Nanobody edits at the surface of MsrA

The target is peptide methionine sulfoxide reductase MsrA: MFNFKILIFIYIIFFSPNLMATPKTEKATFAGGCFWCMEGPFESLPGVISVVAGYSGGKEFYPTYQEVSRGKTGHRESVQIEFDSSKIRYEELLTVFWNQIDPTDNGGQFADRGNQYRTGIFYHNQTQKKAAEKSKREISESKKFPGSIVVEIIPFTSFYPAEDYHQNYYKTNSEQYKKYKKYSGREDYLEKMCRQR

The starting nanobody, numbered sequentially along its chain, is: QLQLVESGGGLVQAGGSMRLSCAASGSFSLDNVGWHRQAPGKQRELVAAISRHGAGYDDSVKGRFTISRDNTKNTVYLQMNSLKVEDTAVYYCARLELGHGLTWKYWGQGTQVTVSS

This is the structural model for those sequences.
């Protein structure tokens, strides 16, 4: 009689350690202008599993690059990041995001003008919303930037991966990417802001 | 229609300075302008570009050339210092038309810069 109850108790005890954090991936979605420029900064971070360039924020289903680039959809060029939340926090991703953009520009980013290049934080849950709002307040209070912080904090709805040739463009077309980053004014701006800590 | 007109070229001794101007006709925005040059027998090359919040330079001119914009005059400038004989070229301005590429349109007719030793 006692041996059967002991076996059940041992079986339950061996399953109790499974209440420790299970490895879970989370998603983060950011619009920071040209998505070629947004892939590399996140892919280098420990705990980031993948970064995918794509389209988010519009109502159109399965948009093409041509449709989005005309600026007539509601979609923005975005990156979606899959990350291990046990290795990297969403707040660390927000820090990287803020360092890649001009957060005072509501018409695009650098030389890229139009709705498809507007900045945004697409939150996937209430925890992300609160973290994004807190980070935006901290950026505003820092006085680092000469104008109002206009980055929108938006409910996530959908994300559509961009065409394969857009993925990892900074690696596969590094010469063209470097020219683009240099001559769009993004590189010069980011260097200046880095010096102004 | 948009037209760009370069001016300010001429003859200068090596080590000297010169400022080029790129003026737009009408009320068109010059938010995204690039200066290019073409030396005799060579391909046209981009040397400097300016956007809303930043500028980029070719490595051969970085530190010597400065691109700037005066929106009140609808004019983009290229200040060229420490000029070298190798800077001798026809200089063109053009507007950048974006969609991820560097596509240049509305080319001016050019202004000659000659740097003598």
């Amino acid at each position: 009689m006692f041996n059967f109850k002991i076996l059940i108790f041992i079986y339950i005890i061996f399953f109790s350690p499974n209440l420790m954090a299970t490895p879970k991936t989370e998603k983060a979605t950011f619009a920071g202008g040209c998505f070629w420029c947004m892939e590399g900064p996140f892919e280098s971070l420990p705990g980031v599993i993948s970064v995918v360039a794509g389209y988010s924020g519009g109502k159109e289903f399965y948009p093409t690059y041509q449709e989005v680039s005309r600026g007539k959809t509601g979609h923005r060029e975005s990156v979606q990041i899959e990350f291990d939340s046990s290795k990297i926090r969403y707040e660390e991703l927000l820090t990287v995001f803020w360092n890649q953009i001009d957060p005072t520009d509501n018409g695009g980013q650098f030389a890229d003008r139009g709705n498809q290049y507007r900045t945004g934080i697409f939150y996937h849950n209430q925890t992300q919303k609160k973290a994004a709002e807190k980070s935006k307040r901290e950026i505003s209070e820092s006085k680092k930037f000469p104008g109002s912080i206009v980055v929108e904090i938006i409910p996530f709805t959908s994300f559509y991966p961009a065409e394969d040739y857009h993925q990892n463009y900074y690696k596969t077309n590094s010469e063209q990417y470097k020219k683009y980053k240099k001559y769009s004014g993004r590189e010069d701006y980011l260097e200046k802001m880095c010096r102004q800590r | 229609q948009l037209q760009l007109v370069e001016s300010g070229g001429g003859l200068v001794q090596a080590g000297g300075s010169m400022r080029l101007s790129c003026a737009a006709s009408g009320s068109f925005s010059l938010d995204n302008v690039g200066w290019h040059r073409q030396a005799p027998g060579k391909q046209r090359e981009l040397v400097a570009a300016i956007s809303r919040h930043g500028a980029g330079y070719d490595d051969s001119v970085k530190g010597r050339f400065t691109i700037s914009r005066d929106n009140t005059k609808n004019t983009v400038y290229l200040q060229m210092n420490s000029l070298k004989v190798e800077d001798t070229a026809v200089y063109y301005c053009a507007r950048l038309e974006l969609g991820h590429g560097l596509t240049w349109k509305y080319w001016g007719q050019g202004t000659q810069v000659t740097v003598s030793s």

All structures and binding effects here are predictions from modelled interfaces, not measurements.

What does A55->S do in the nanobody's CDR2 loop?

Result: The design ranks about the same, so the starting nanobody remains the parent sequence. Serine keeps alanine's backbone hydrogen bond to target D188 and adds another, while binder R52 gains a salt bridge to target D105. The extra contacts bring no evident benefit.

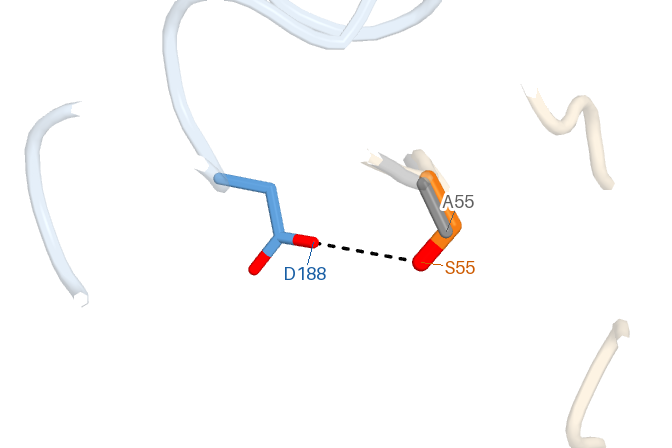
A55->S beside target D188, with the old side chain gray, the new one orange and the target blue. Dashes in these pictures mark polar contacts in a single prediction; the discussion ignores those that don't recur across predictions.

How does S51->Y, also in CDR2, fare?

Result: It ranks far lower. Serine rests against target A111 and hydrogen bonds to the backbone of target S184. The tyrosine design cannot be placed reliably, perhaps because the ring needs too much room.

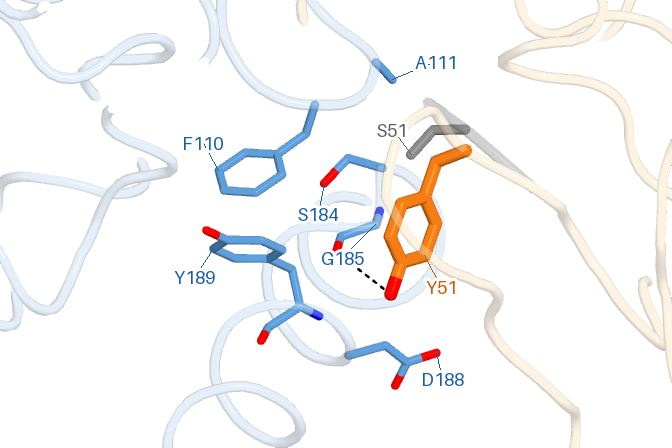
S51->Y among target F110, A111, S184 and Y189.

What about G56->Y, further along the loop?

Result: This edit is predicted to diminish binding greatly. Glycine only grazes target K182 and Y183, and with tyrosine no dependable complex emerges. The loop may need glycine's small size or backbone freedom.

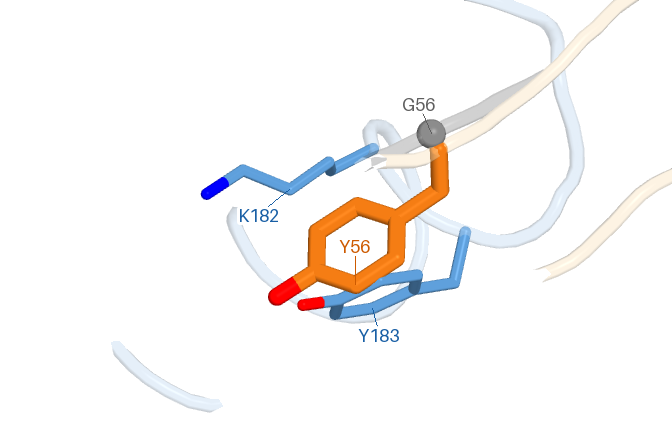
G56->Y, overlaid on the parent pose, near target K182 and Y183.

What happens with H53->R in CDR2?

Result: The design ranks higher and becomes the parent sequence. Histidine hydrogen bonds to target D102. Arginine makes a salt bridge there, hydrogen bonds to target T104 and lies against target F110 and Y189. The gain could come from these contacts or from removing a poorly suited histidine.

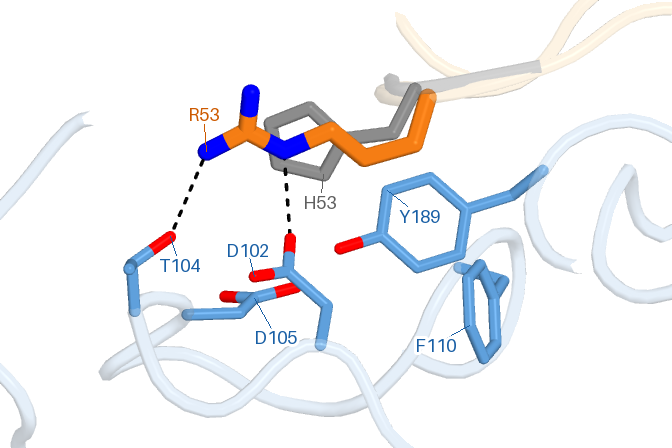
H53->R with target D102, T104, F110 and Y189.

How does the CDR3 loop respond to H100->W?

Result: The design ranks far lower. Histidine nestles among target C34, F35, W36, Y65, E77, Y117 and Y180, hydrogen bonding to Y65 and E77. Tryptophan leaves the binding mode uncertain, and its double ring is plausibly too large for this pocket.

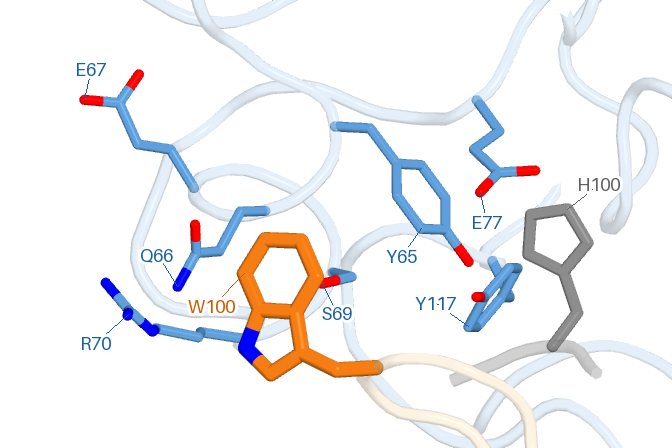
H100->W, overlaid on the parent pose, near target Y65, E77 and Y117.

What does T103->N do in the same loop?

Result: Predicted binding is essentially unchanged, and the edit is not kept. Neither threonine nor asparagine makes lasting contact with the target, which probably explains the indifference.

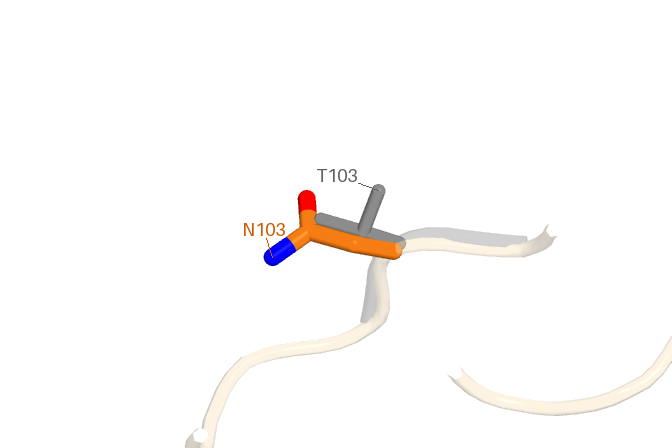
T103->N, with no target residue close enough to draw.

What if CDR2 takes R52->S, R53->D and G54->H together?

Result: The combination ranks far lower, with no trustworthy placement. It removes the arginines that pair with target D105 and D102, and enlarges a glycine lying by target G185 and D188. Aspartate may be repelled by this acidic patch, but the three effects cannot be separated.

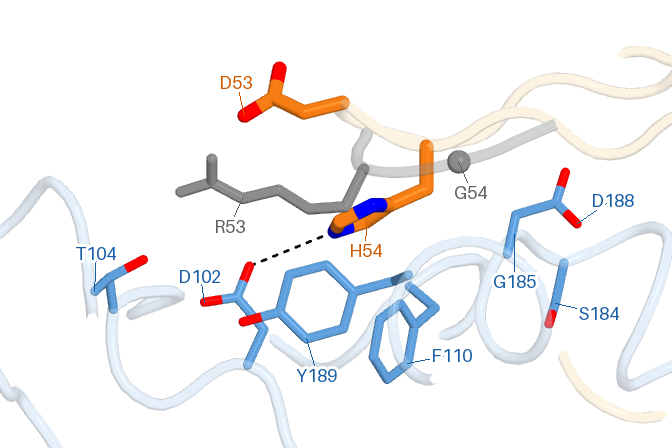
G54->H and R53->D near target D102, F110, G185 and D188.

How does N32->L in CDR1 turn out?

Result: It is predicted to diminish binding sharply. Asparagine touches target A111 and hydrogen bonds to its backbone. Leucine is similar in size but its side chain cannot make that bond, which may be why the design finds no convincing fit.

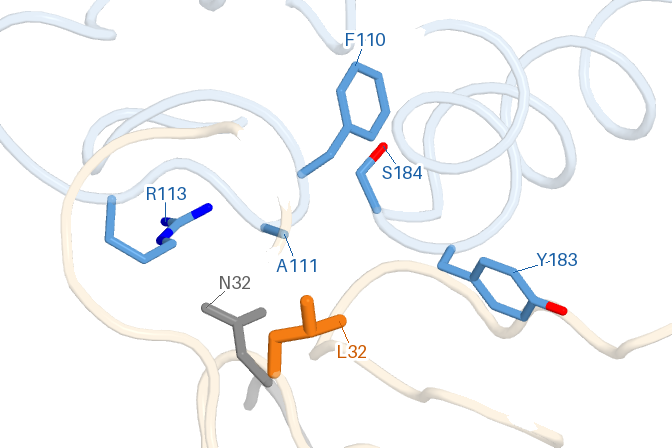
N32->L beside target F110, A111 and R113.

What does H100->M do in CDR3?

Result: This design ranks far lower, and its position on the target is unresolved. Methionine offers neither a flat ring for the aromatic pocket nor histidine's hydrogen bonds to target Y65 and E77, so hydrophobicity alone seems insufficient.

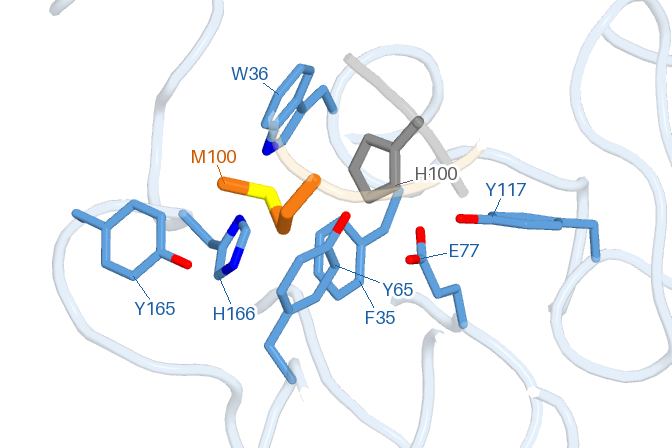
H100->M, overlaid on the parent pose, among target F35, W36, Y65 and E77.

What comes of combining A55->H and D58->L in CDR2 with H100->V?

Result: Together they rank far lower and yield no reliable complex. In the parent sequence, A55 and D58 bond through their backbones to target D188 and Y183, which other side chains could in principle preserve. Losing the ring at binder position 100 is therefore a reasonable suspect, though it is not isolated here.

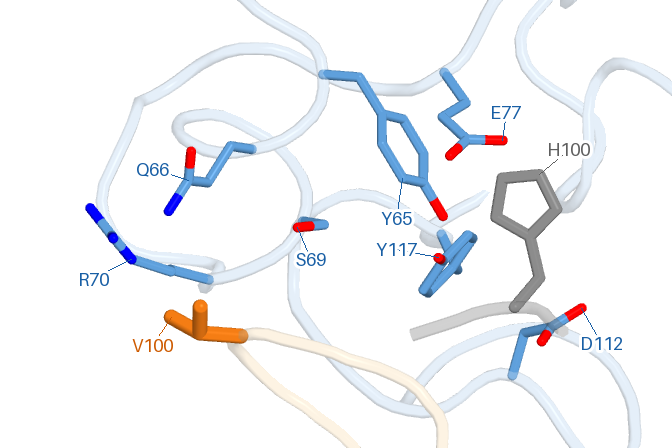
H100->V, overlaid on the parent pose, near target Y65, E77 and Y117.

And A49->H and G54->T in CDR2, with G101->V in CDR3?

Result: The set is predicted to diminish binding greatly, and the modelled arrangement is uncertain. Binder A49 sits against target Y183, binder G54 skims target G185 and D188, and binder G101 has no consistent partner. Every edit adds bulk, so crowding or altered loop shape could be responsible.

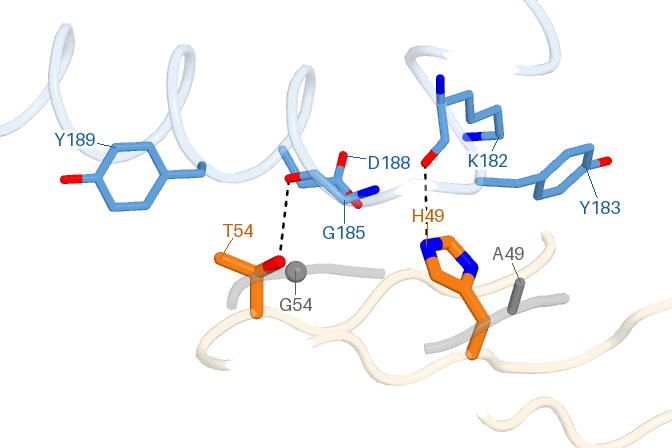
G54->T and A49->H near target Y183, G185 and D188.

How do S51->A, R52->V and H100->Y work together?

Result: The design ranks about level with the parent sequence, which stays. Alanine still touches target A111 but loses serine's bond to target S184. Valine gives up the salt bridge to target D105 and leans on target R113 without arginine's like charge. Tyrosine keeps only the packing against target Y65, and binder R53 loses its packing with target D102 and its bond to target T104. Relief of charge repulsion might offset these losses, but the contacts do not settle it.

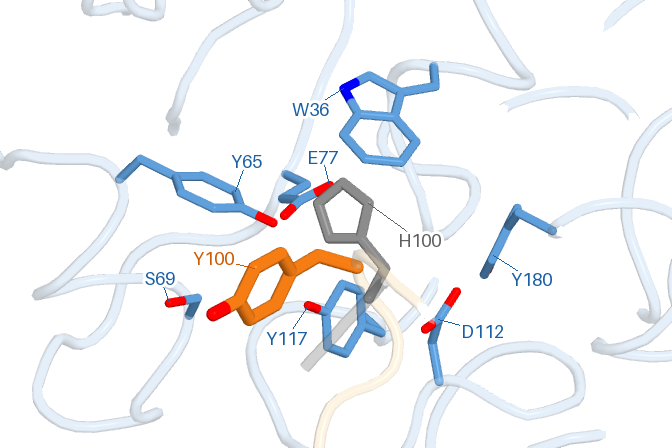
H100->Y among target W36, Y65, E77 and Y117.

What follows from A49->L in CDR2 with G99->Y and G101->L in CDR3?

Result: The design ranks lower. Binder L49 still meets target Y183, and binder L101 finds no regular partner. Where glycine 99 only brushes target D112 and Y117, tyrosine contacts target A111 and D112 and bonds to the backbones of target Y180, Y183 and S184. Binder R52 and D58 also gain contacts. However, binder H100 loses target C34 and F35, and binder Y57 loses its backbone bond to target K182. The new contacts may displace more valuable ones.

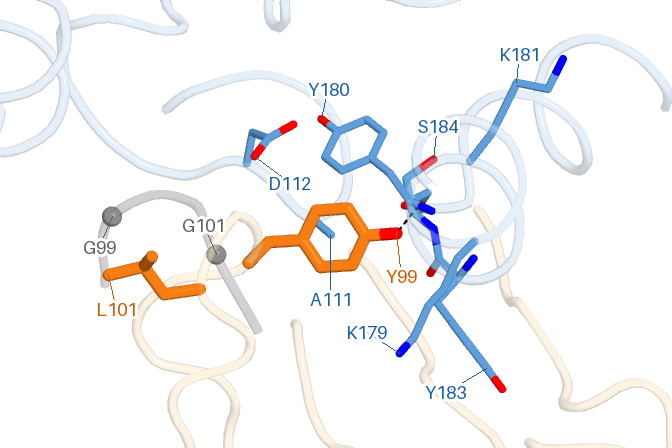
G99->Y and G101->L, with the old binder overlaid on the new pose, near target D112, Y180, Y183 and S184.

What does L98->S do in CDR3?

Result: It is predicted to boost binding and joins R53 in the parent sequence. Leucine hardly reaches target R113, whereas serine hydrogen bonds to that residue's backbone and settles against target D112. A small polar group seems to suit this charged loop, even though binder H100 loses its bond to target Y65.

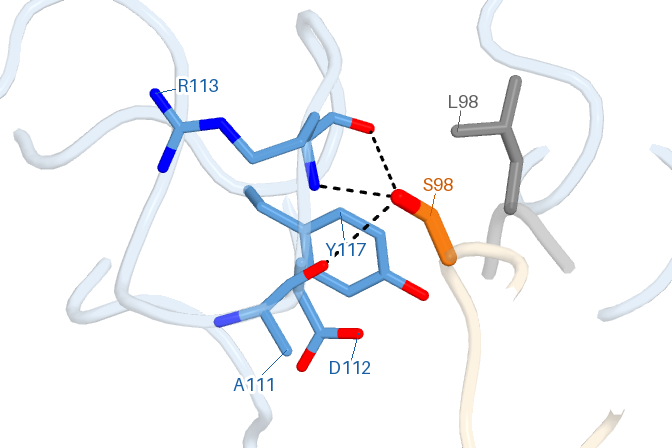
L98->S beside target A111, D112, R113 and Y117.

With S98 in place, what does R53->H do?

Result: The design ranks far lower. Histidine hydrogen bonds to target D102 and touches target Y189, but the salt bridge and the contacts with target T104 and F110 disappear. Arginine thus outranks histidine in both backgrounds.

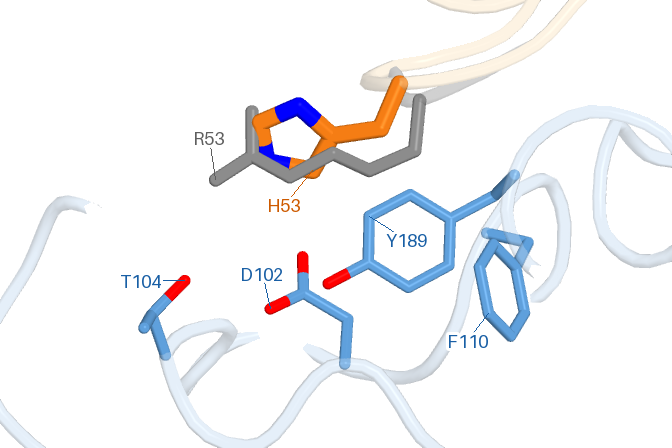
R53->H with target D102, T104, F110 and Y189.

How does D58->W in CDR2 fare?

Result: This edit is predicted to diminish binding. Aspartate and tryptophan make the same backbone hydrogen bond to target Y183, so the contacts leave the drop unexplained.

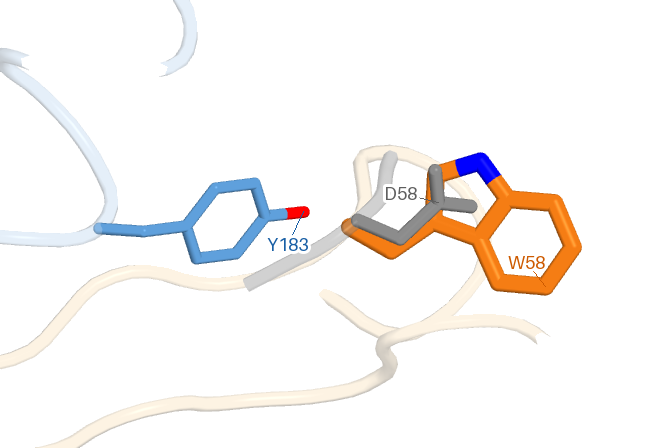
D58->W beside target Y183.

What happens with R53->G?

Result: The ranking holds about steady, and the parent sequence keeps arginine. Glycine gives up the bonds to target D102 and T104 and only skirts target F110, G185, D188 and Y189. Arginine's contacts therefore look dispensable, and its advantage over histidine may mostly reflect histidine's poor fit.

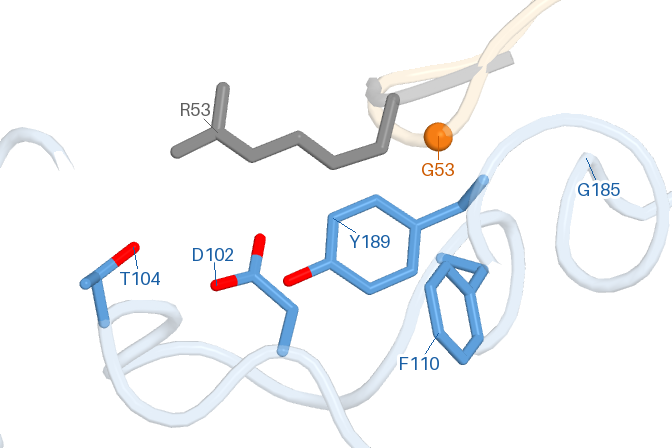
R53->G near target D102, T104, F110 and Y189.

What about D31->E in CDR1 together with S51->A and R53->G?

Result: The design ranks higher, and all three edits are kept. Neither acidic residue at binder position 31 holds on to the target. Alanine 51 stays against target A111 and trades serine's hydrogen bond to target S184 for packing. Glycine 53 again replaces arginine's bonds with glancing contacts, while binder R52 now rests on target F110. Smaller side chains may let CDR2 settle better, but no single edit can take the credit.

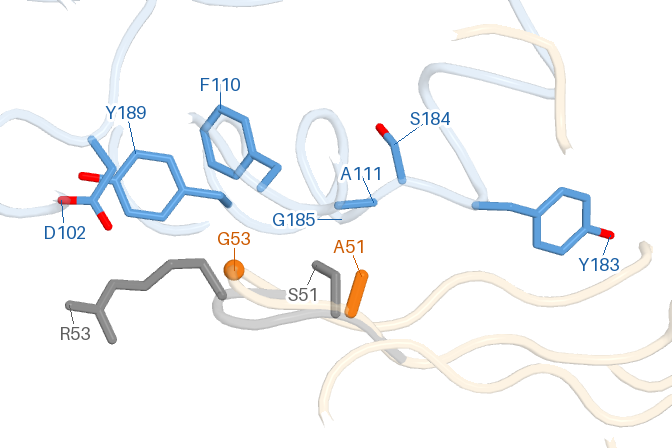
R53->G and S51->A among target D102, F110, A111 and S184.

This last design is the best overall. It differs from the start by D31->E, S51->A, H53->G and L98->S, ranks far higher, and has a confidently predicted interface.

Its sequence is: QLQLVESGGGLVQAGGSMRLSCAASGSFSLENVGWHRQAPGKQRELVAAIARGGAGYDDSVKGRFTISRDNTKNTVYLQMNSLKVEDTAVYYCARLESGHGLTWKYWGQGTQVTVSS

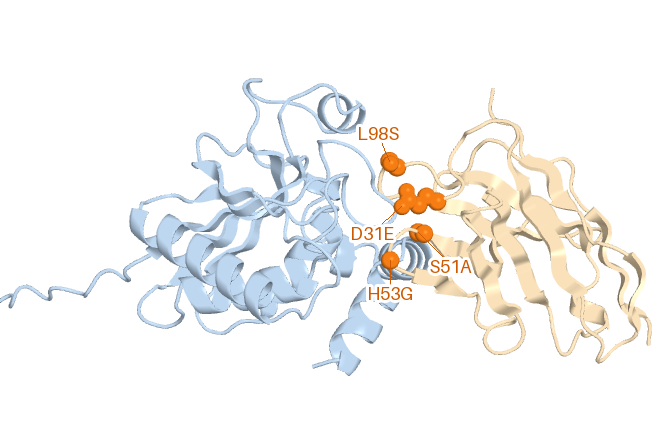
The final complex, with MsrA pale blue, the nanobody pale orange and side chains that differ from the start as orange spheres.

Against MsrA, the predictions favor a binder whose CDR3 places H100 in the aromatic pocket around target F35, W36 and Y65, with a hydrogen bond to target E77. Tryptophan and methionine fare badly there, and tyrosine breaks even in the one combination tried. Nearby, they favor a small polar serine at binder position 98 for the backbone of target R113, and asparagine at binder position 32 for the backbone of target A111.

The target helix carrying K182 and Y183 provides another anchor. The best design packs hydrophobic L46, A49 and L102 against it, holds it through the backbones of binder Y57 and D58, and pairs acidic binder D59 with target K182. Binder A55 adds a backbone bond to target D188, and binder R52 a salt bridge to target D105.

In the binder's CDR2, the predictions favor a small residue at 51, glycine or arginine over histidine at 53, glycine over tyrosine at 56, and aspartate over tryptophan at 58. Enlarging binder positions 49, 54, 99 and 101 also looks risky, though that evidence comes only from combined edits. Overall, they favor compact loops that preserve the pocket and backbone contacts over bulky side chains that merely touch more of the target.